Editing an antibody interface against a phage terminase small subunit

The starting design is an antibody Fv set against a largely helical face of the terminase small subunit from an unclassified Caudoviricetes phage. All structures here are models, and every effect on binding is a computed judgment, not a measurement.

Target: MINHYARATPNTRQGKLIEKAMEQAVKETAIKHGNYRDRLQAIELLFFEGYSVPKVSMILSFSERTIQRWKIDFVNSVGKNAGF

Starting design: VH: QVQLQQPGAELVKPGASVKLSCKASGYLFSFFPIHWVKQRPGRGLEWIGRIRVVDGDTAYNEKFKSKATLTVDKPSSTAYMALSSLTSADSAVYYCARTGQYVTTDLRYWGQGTTLTVSS VL: QAVVTQESALTTSPGETVTLTCRSSTGAVTTSNYANWVQEKPDHLFTGLIGGMLVPFPGVPARFSGSLIGDKAALTITGGQTEDEAIYFCALWYSGQFVFGGGTKLTVL

This is the structural model for those sequences.
């Protein structure tokens, strides 16, 4: 769901809800984590540019486990902000 | 599909101003910056500047700092470049391009360009 | 002001490997210059191929690869095809600004 909406147009009510939740989740990531730049680069590559976890791991030189953890943290933040 | 839509042509007189548009679709417009690039025959490509949509922050090539002004309209998903005090040297094709926000060096998506002709 | 230099024209044939280069007037091209490769086809159709981490974007044909070779950035087309006939620009990043090369016209005969 989140990957689909990261590249979707904001033309639907649900699409606009997810867009706002993702914007808020990005802001929260920037505030809450000292390594926010690395996390936000991973989020961008995963959700907005469509790279796989193994590919992002190679590009950014972090373990796949780390990339997967950051992916999950972001998904949870989006869900919270969208009222899931 | 990510698309950046630009008008094909603009014809203006010397001394006037023009506002070139770049309408984005297929992605979260507020998340990504828009860059602007000038192309003249025999002069290659020149980077003009970029605007971060999320907060409106701009950066300009010093050569264009007094010529170009970058703005965005979030509700319409449209970026604008205003060019002032036009001369024949401003006749060119102008492109908008999107990069990443946090991987800011990826010129992946381009508009088709607007051909600006400044002619008396 | 930095100057970015590319071959003005290159000719290749279908199936051959060709390498385009991109040189900086300020010294060796490094990973901090985030070299991009962009393809221009008629009429003013621009498409990014290789991003600044030297990685092809998703959907770019596998025959395109980016690298640093010696002091230069390079775009290699392995097994070139007739549709690869285009102008190829490199762009180098210098502390907040892109500087473009003059472009290489690739002819595929």
């Amino acid at each position: 769901m989140i990957n689909h909406y990261a590249r979707a147009t904001p033309n639907t009510r649900q699409g606009k809800l997810i867009e706002k939740a993702m914007e808020q989740a990005v802001k929260e990531t920037a505030i809450k984590h000292g390594n926010y730049r690395d996390r936000l680069q991973a989020i961008e590559l995963l959700f907005f540019e469509g790279y796989s976890v193994p590919k992002v791991s190679m590009i950014l030189s972090f373990s796949e486990r780390t990339i997967q953890r950051w992916k999950i943290d972001f998904v949870n933040s989006v869900g919270k902000n969208a009222g899931f | 599909q990510v698309q950046l839509q630009q008008p094909g042509a603009e014809l203006v007189k010397p001394g006037a101003s023009v506002k070139l548009s770049c309408k984005a679709s297929g992605y979260l417009f507020s998340f990504f910056p828009i860059h602007w690039v000038k192309q003249r025959p025999g002069r290659g490509l020149e980077w003009i500047g970029r605007i971060r949509v999320v907060d409106g922050d701009t950066a300009y090539n010093e050569k264009f700092k007094s010529k170009a002004t970058l703005t965005v309209d979030k509700p319409s998903s449209t970026a604008y470049m205003a060019l002032s005090s036009l001369t024949s040297a401003d006749s060119a094709v102008y492109y908008c391009a999107r990069t990443g926000q946090y991987v800011t060096t990826d010129l992946r998506y381009w508009g088709q360009g607007t051909t600006l002709t400044v002619s008396s | 002001q930095a100057v970015v230099t590319q071959e003005s024209a290159l000719t290749t044939s279908p199936g051959e490997t060709v390498t385009l280069t991109c040189r900086s007037s300020t010294g060796a091209v490094t990973t901090s210059n985030y070299a991009n490769w962009v393809q221009e086809k008629p009429d003013h159709l621009f498409t990014g191929l290789i991003g600044g981490m030297l990685v092809p974007f998703p959907g770019v044909p596998a025959r395109f690869s980016g690298s640093l070779i010696g002091d230069k950035a390079a775009l290699t087309i392995t097994g070139g095809q007739t549709e690869d006939e285009a102008i190829y620009f490199c762009a180098l990043w210098y502390s907040g600004q892109f500087v473009f090369g003059g472009g290489t016209k690739l002819t595929v005969l």

Numbering is sequential along each chain. H: and L: mark the heavy and light chains, and unprefixed residues belong to the target. CDR-H1 lies across E19, M22, E23 and F48. CDR-H3 runs along the helix bearing L40, Q41, E44 and L45, while H:R98 and H:R108 form salt bridges with E49. CDR-L2 covers Y51 and I59. Each candidate is made from and compared with the incumbent, the best design so far.

Candidate 1. The edits are H:L28F, H:V54S and L:V55S. H:L28 packs against E19, M22 and F48, H:V54 has no steady target contact, and L:V55 rests on I59. The set is predicted to stabilize the complex and becomes the incumbent. H:F28 gives up F48 but reaches Y5, A6, P10 and G15, while H:S54 stays clear and L:S55 only grazes the target. H:S30 gains a hydrogen bond to E19. The broader ring plausibly covers this patch better, although no edit is tested alone.

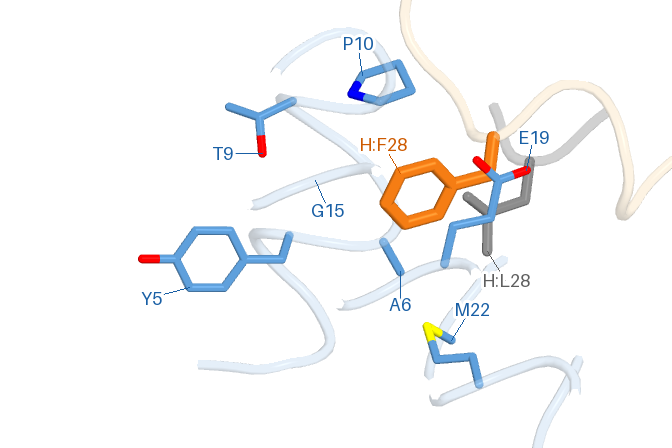
H:L28F beside Y5, A6, P10, G15, E19 and M22, with the old side chain gray, the new one orange and target residues blue. Only one of the repeated predictions is pictured each time, with dashes for its possible hydrogen bonds; a bond that most other predictions lack is treated as absent in the text.

Candidate 2. H:G100D, H:Y102F and H:V103Y alter CDR-H3. The glycine brushes E44, the tyrosine packs on L40 and E44, and the valine on Q41, E44 and L45. The predicted effect is strongly negative, and no reliable pose emerges. Aspartate may repel E44, and a bulky ring at H:103 may disturb the loop's backbone hydrogen bonds to that residue.

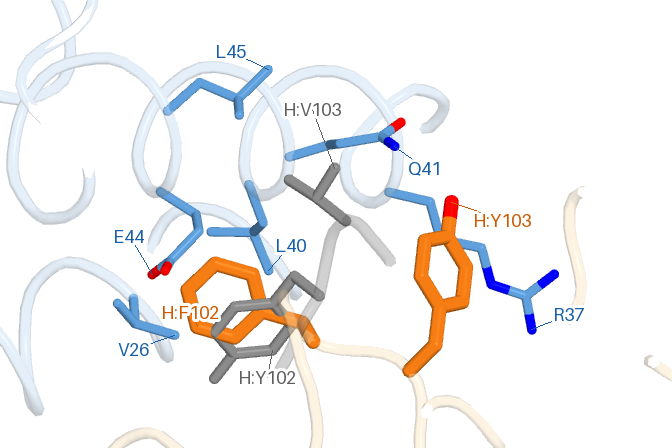
H:Y102F and H:V103Y with L40, Q41, E44 and L45.

Candidate 3. H:F28L shrinks the side chain lying among P10, E19 and M22. H:G100F enlarges the glycine beside E44, and L:S55D charges a serine that skims Y51, K55 and I59. Together they are predicted to destabilize the complex severely. The placement is uncertain, but crowding at H:100 and reduced coverage at H:28 are possible causes.

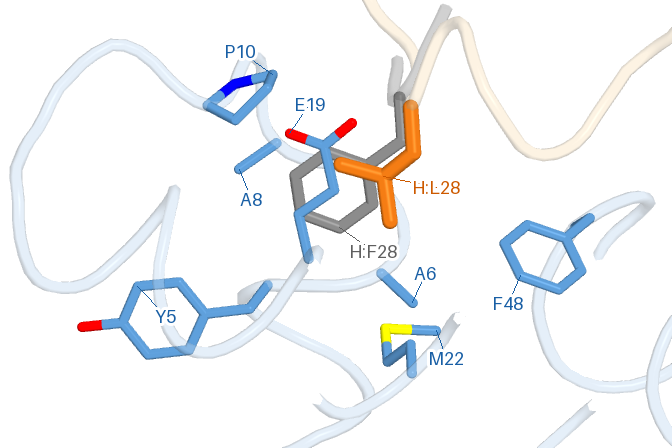
H:F28L with A6, P10, E19, M22 and F48.

Candidate 4. This combines H:Y27P, H:Y102F and L:P56T. H:Y27 lightly touches P10, H:Y102 lies against L40 and E44, and L:P56 lightly touches Y51. The predicted effect is sharply negative, with no dependable binding geometry. Proline restricts the backbone, so adding one and removing another could reshape both CDR-H1 and CDR-L2.

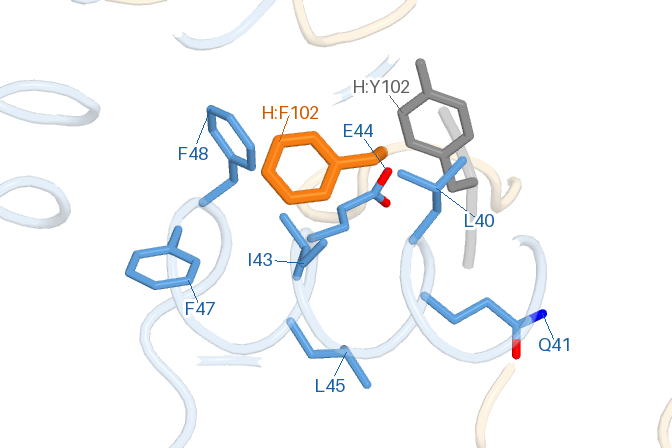
H:Y102F near L40, Q41 and E44, overlaid on the incumbent's pose.

Candidate 5. H:F31W and H:F32D replace the rings against F48, the first of which also meets M22 and E23. H:V103I enlarges the valine on Q41, E44 and L45. A large destabilization is predicted, and the Fv cannot be placed with confidence. Aspartate is a likely liability, since it removes aromatic packing and brings negative charge to an acidic surface.

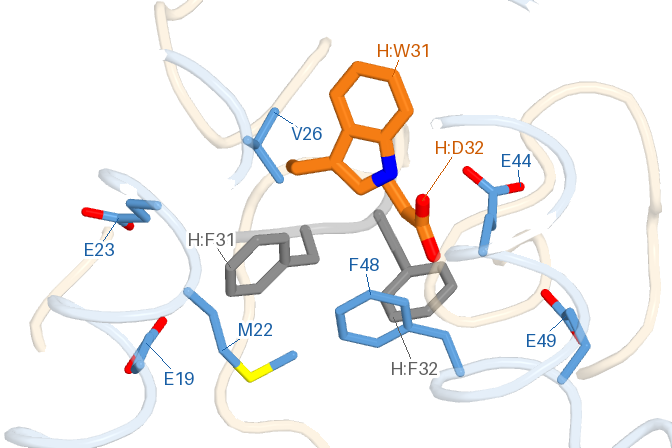
H:F31W and H:F32D near M22, E23, E44 and F48, overlaid on the incumbent's pose.

Candidate 6. H:T104E changes a residue with no steady target contact, and L:P58L replaces a proline resting on Y51. The predicted effect is positive, and both edits pass into the new incumbent. L:L58 packs on G50 as well as Y51, L:M53 gains L60, and H:E104 remains out of contact. Leucine may fit the target's loop more fully, though the glutamate could contribute indirectly.

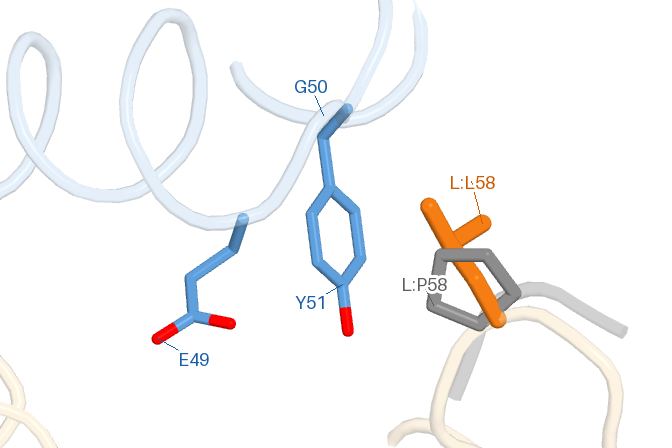
L:P58L with E49, G50 and Y51.

Candidate 7. H:F32N replaces the ring on E44 and F48, and H:R108L replaces an arginine paired with E49. The pair is predicted to destabilize the complex greatly, leaving no trustworthy pose. A small polar amide probably cannot cover F48 as phenylalanine does. Leucine cannot form the salt bridge, but the cost of that loss is not isolated.

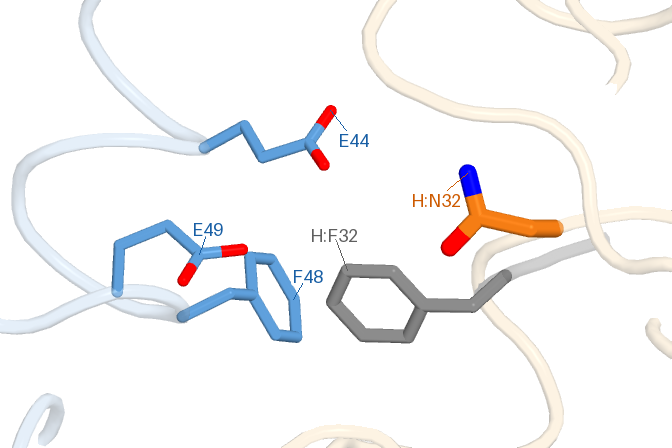
H:F32N with E44, F48 and E49.

Candidate 8. The edits are H:G100A, H:R108M and L:L58P. The glycine skims E44, the arginine pairs with E49, and the leucine covers G50 and Y51. The predicted effect is strongly negative, and the docking is unresolved. Restoring proline may surrender the G50 contact, but the light-chain edit cannot be separated here from the heavy-chain pair.

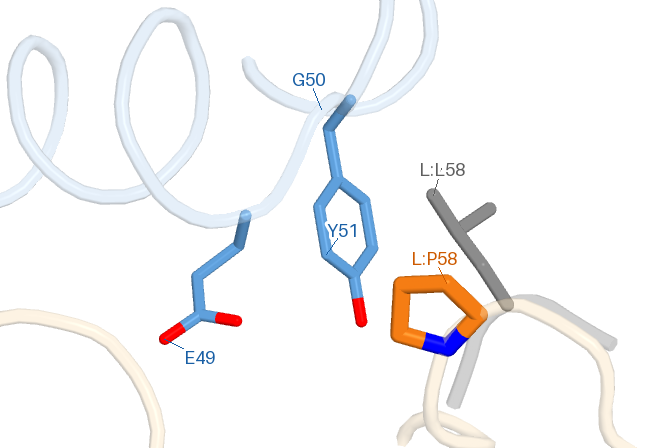
L:L58P near E49, G50 and Y51, overlaid on the incumbent's pose.

Candidate 9. H:Y27R changes a tyrosine that grazes A6, R7 and P10. H:F31V trims the ring on E19, M22, E23 and F48, and L:L58F enlarges the leucine on G50 and Y51. The combination is predicted to destabilize the complex heavily and yields no firm pose. Valine is probably too short to span M22 and F48, and the new arginine might repel R7.

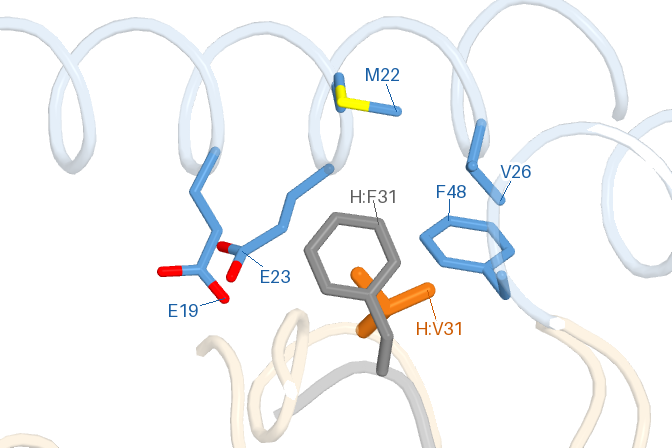
H:F31V with E19, M22, E23, V26 and F48.

Candidate 10. H:Y102L replaces the tyrosine now lying on V26, L40 and Q41, while L:L58V shortens the leucine on G50 and Y51. A large negative effect is predicted, without a credible pose. Both replacements are hydrophobic but smaller, which suggests that reach and shape matter at one or both sites.

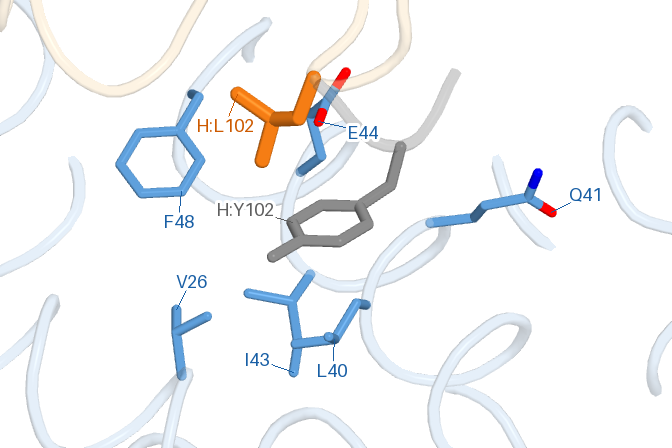
H:Y102L near V26, L40, Q41 and E44, overlaid on the incumbent's pose.

Candidate 11. H:G26A adds a methyl group to a glycine just touching R7 and P10. H:F32Y adds a hydroxyl to the ring on E44 and F48. These are predicted to destabilize the complex markedly, and no well-defined pose results. The hydroxyl may lack room, or the loop may need glycine's flexibility.

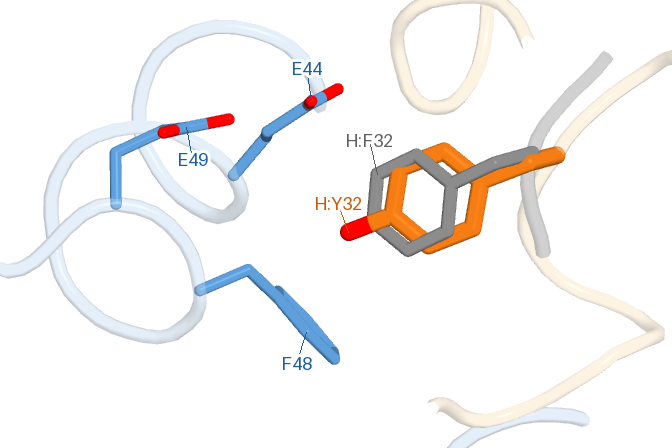
H:F32Y with E44, F48 and E49.

Candidate 12. H:F28Q, H:F32Y and L:L58H add polarity where the old residues pack against P10 and M22, against F48, and against Y51, respectively. The predicted effect is very negative, with the Fv's position left in doubt. Burying polar groups without hydrogen-bond partners is costly, which may explain the result.

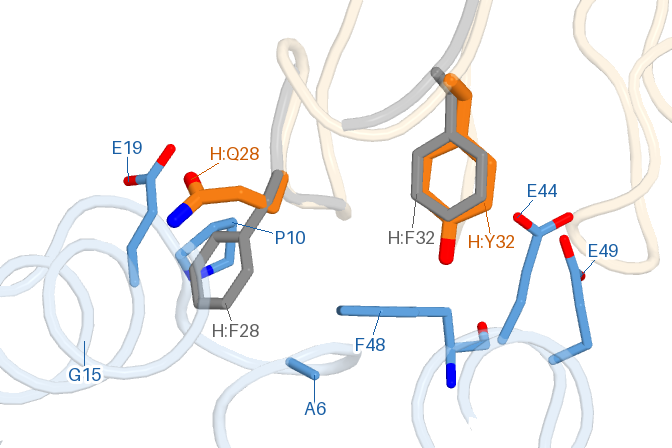
H:F28Q and H:F32Y near P10, E19, E44 and F48, overlaid on the incumbent's pose.

Candidate 13. H:F28L and L:L58P restore the starting residues, replacing the ring that spans Y5 to M22 and the leucine on G50 and Y51. The reversion is predicted to destabilize the complex substantially, with no convincing pose. This supports a role for at least one of the replaced side chains. The contacts do not explain so large a drop, since the starting design docks with both restored residues.

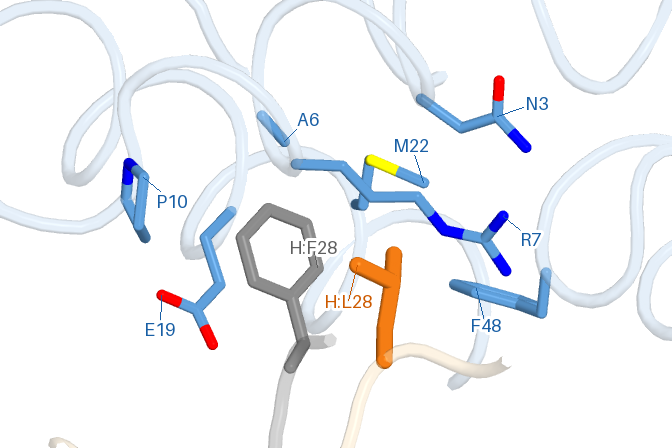
H:F28L with A6, P10, E19, M22 and F48.

Candidate 14. This combines H:P33Y, H:G100A and H:R108M. The proline has no steady target contact, the glycine brushes E44, and the arginine pairs with E49. The set is predicted to stabilize the complex greatly and becomes the incumbent. H:A100 packs on E44, H:F28 gains I18, and H:Y102 trades V26 for Y36 and R37. H:F32 leaves E44, and both arginine salt bridges to E49 disappear. Neither H:Y33 nor H:M108 steadily touches the target. Candidate 8 shares H:G100A and H:R108M, so the contrast points to adding H:Y33, keeping L:L58, or both. The tyrosine may act indirectly by reshaping the loops.

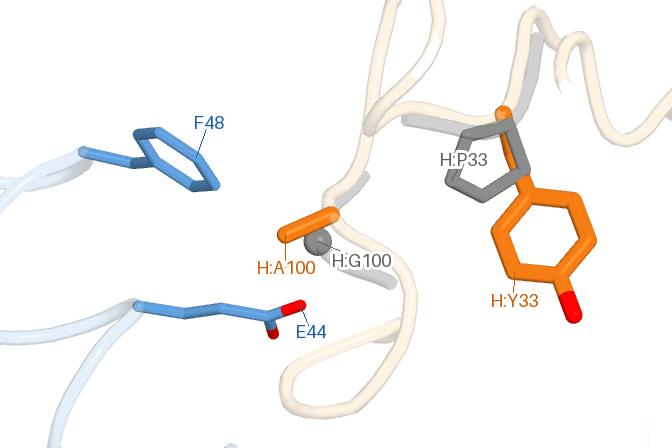
H:G100A and H:P33Y with E44 and F48.

Candidate 15. The edits are H:S30K, H:Y102F and L:F57V. H:S30 hydrogen-bonds to E19 and E23, H:Y102 packs on Y36, R37, L40, Q41 and E44, and L:F57 grazes E49 and Y51. The predicted effect is strongly negative, so the incumbent stands. H:K30 trades the serine's hydrogen bonds for packing and a salt bridge with E23, H:F102 keeps the tyrosine's contacts, and L:V57 grazes only Y51. H:R98 pairs with E49 again, while H:F28 loses I18. Lysine may be too long for the site, but these contacts do not clearly account for the size of the loss.

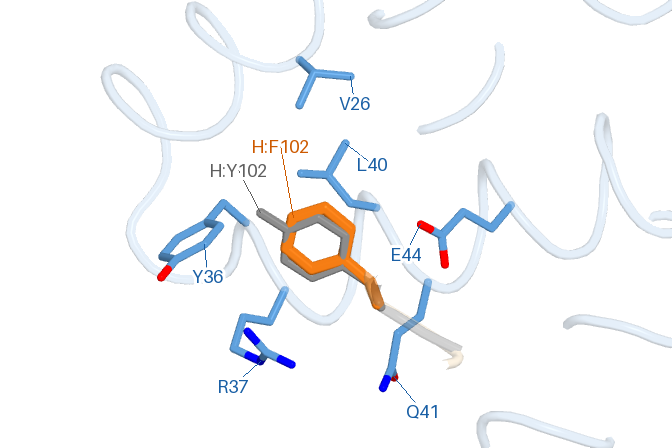
H:Y102F with Y36, R37, L40, Q41 and E44.

The best design overall is candidate 14, which has a confidently modelled interface and is predicted to form a far more stable complex than the start. It carries H:L28F, H:P33Y, H:V54S, H:G100A, H:T104E, H:R108M, L:V55S and L:P58L.

Final design: VH: QVQLQQPGAELVKPGASVKLSCKASGYFFSFFYIHWVKQRPGRGLEWIGRIRVSDGDTAYNEKFKSKATLTVDKPSSTAYMALSSLTSADSAVYYCARTAQYVETDLMYWGQGTTLTVSS VL: QAVVTQESALTTSPGETVTLTCRSSTGAVTTSNYANWVQEKPDHLFTGLIGGMLSPFLGVPARFSGSLIGDKAALTITGGQTEDEAIYFCALWYSGQFVFGGGTKLTVL

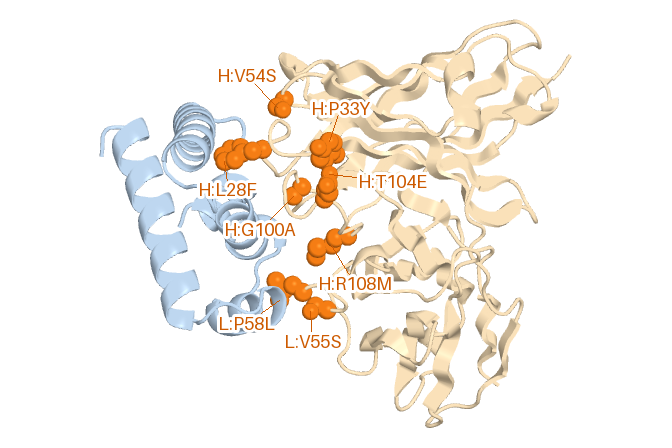
The final complex, with the target pale blue, the binder pale orange and side chains that differ from the start as orange spheres.

The predictions favor close packing on this target, although every edit is tested in combination. In CDR-H1, they favor phenylalanine at H:28 against P10, I18 and M22, and at H:31 and H:32 against F48, with serine at H:30 bonding to E19 and E23. In CDR-H3, they favor a small residue at H:100, tyrosine at H:102 and valine at H:103, with the backbone of H:101 to H:103 hydrogen-bonded to E44. Tyrosine at H:33 accompanies the largest predicted gain without steadily touching the target. In CDR-L2, the favored design places methionine at L:53 on I59 and L60, and leucine at L:58 on G50.

Salt bridges to E49 appear dispensable, and the best model even tolerates the like charge of H:D106 beside it. The predictions disfavor combinations that replace the CDR-H1 phenylalanines, H:Y102, H:V103 or L:L58, even conservatively, or that put a bulky or acidic side chain at H:100.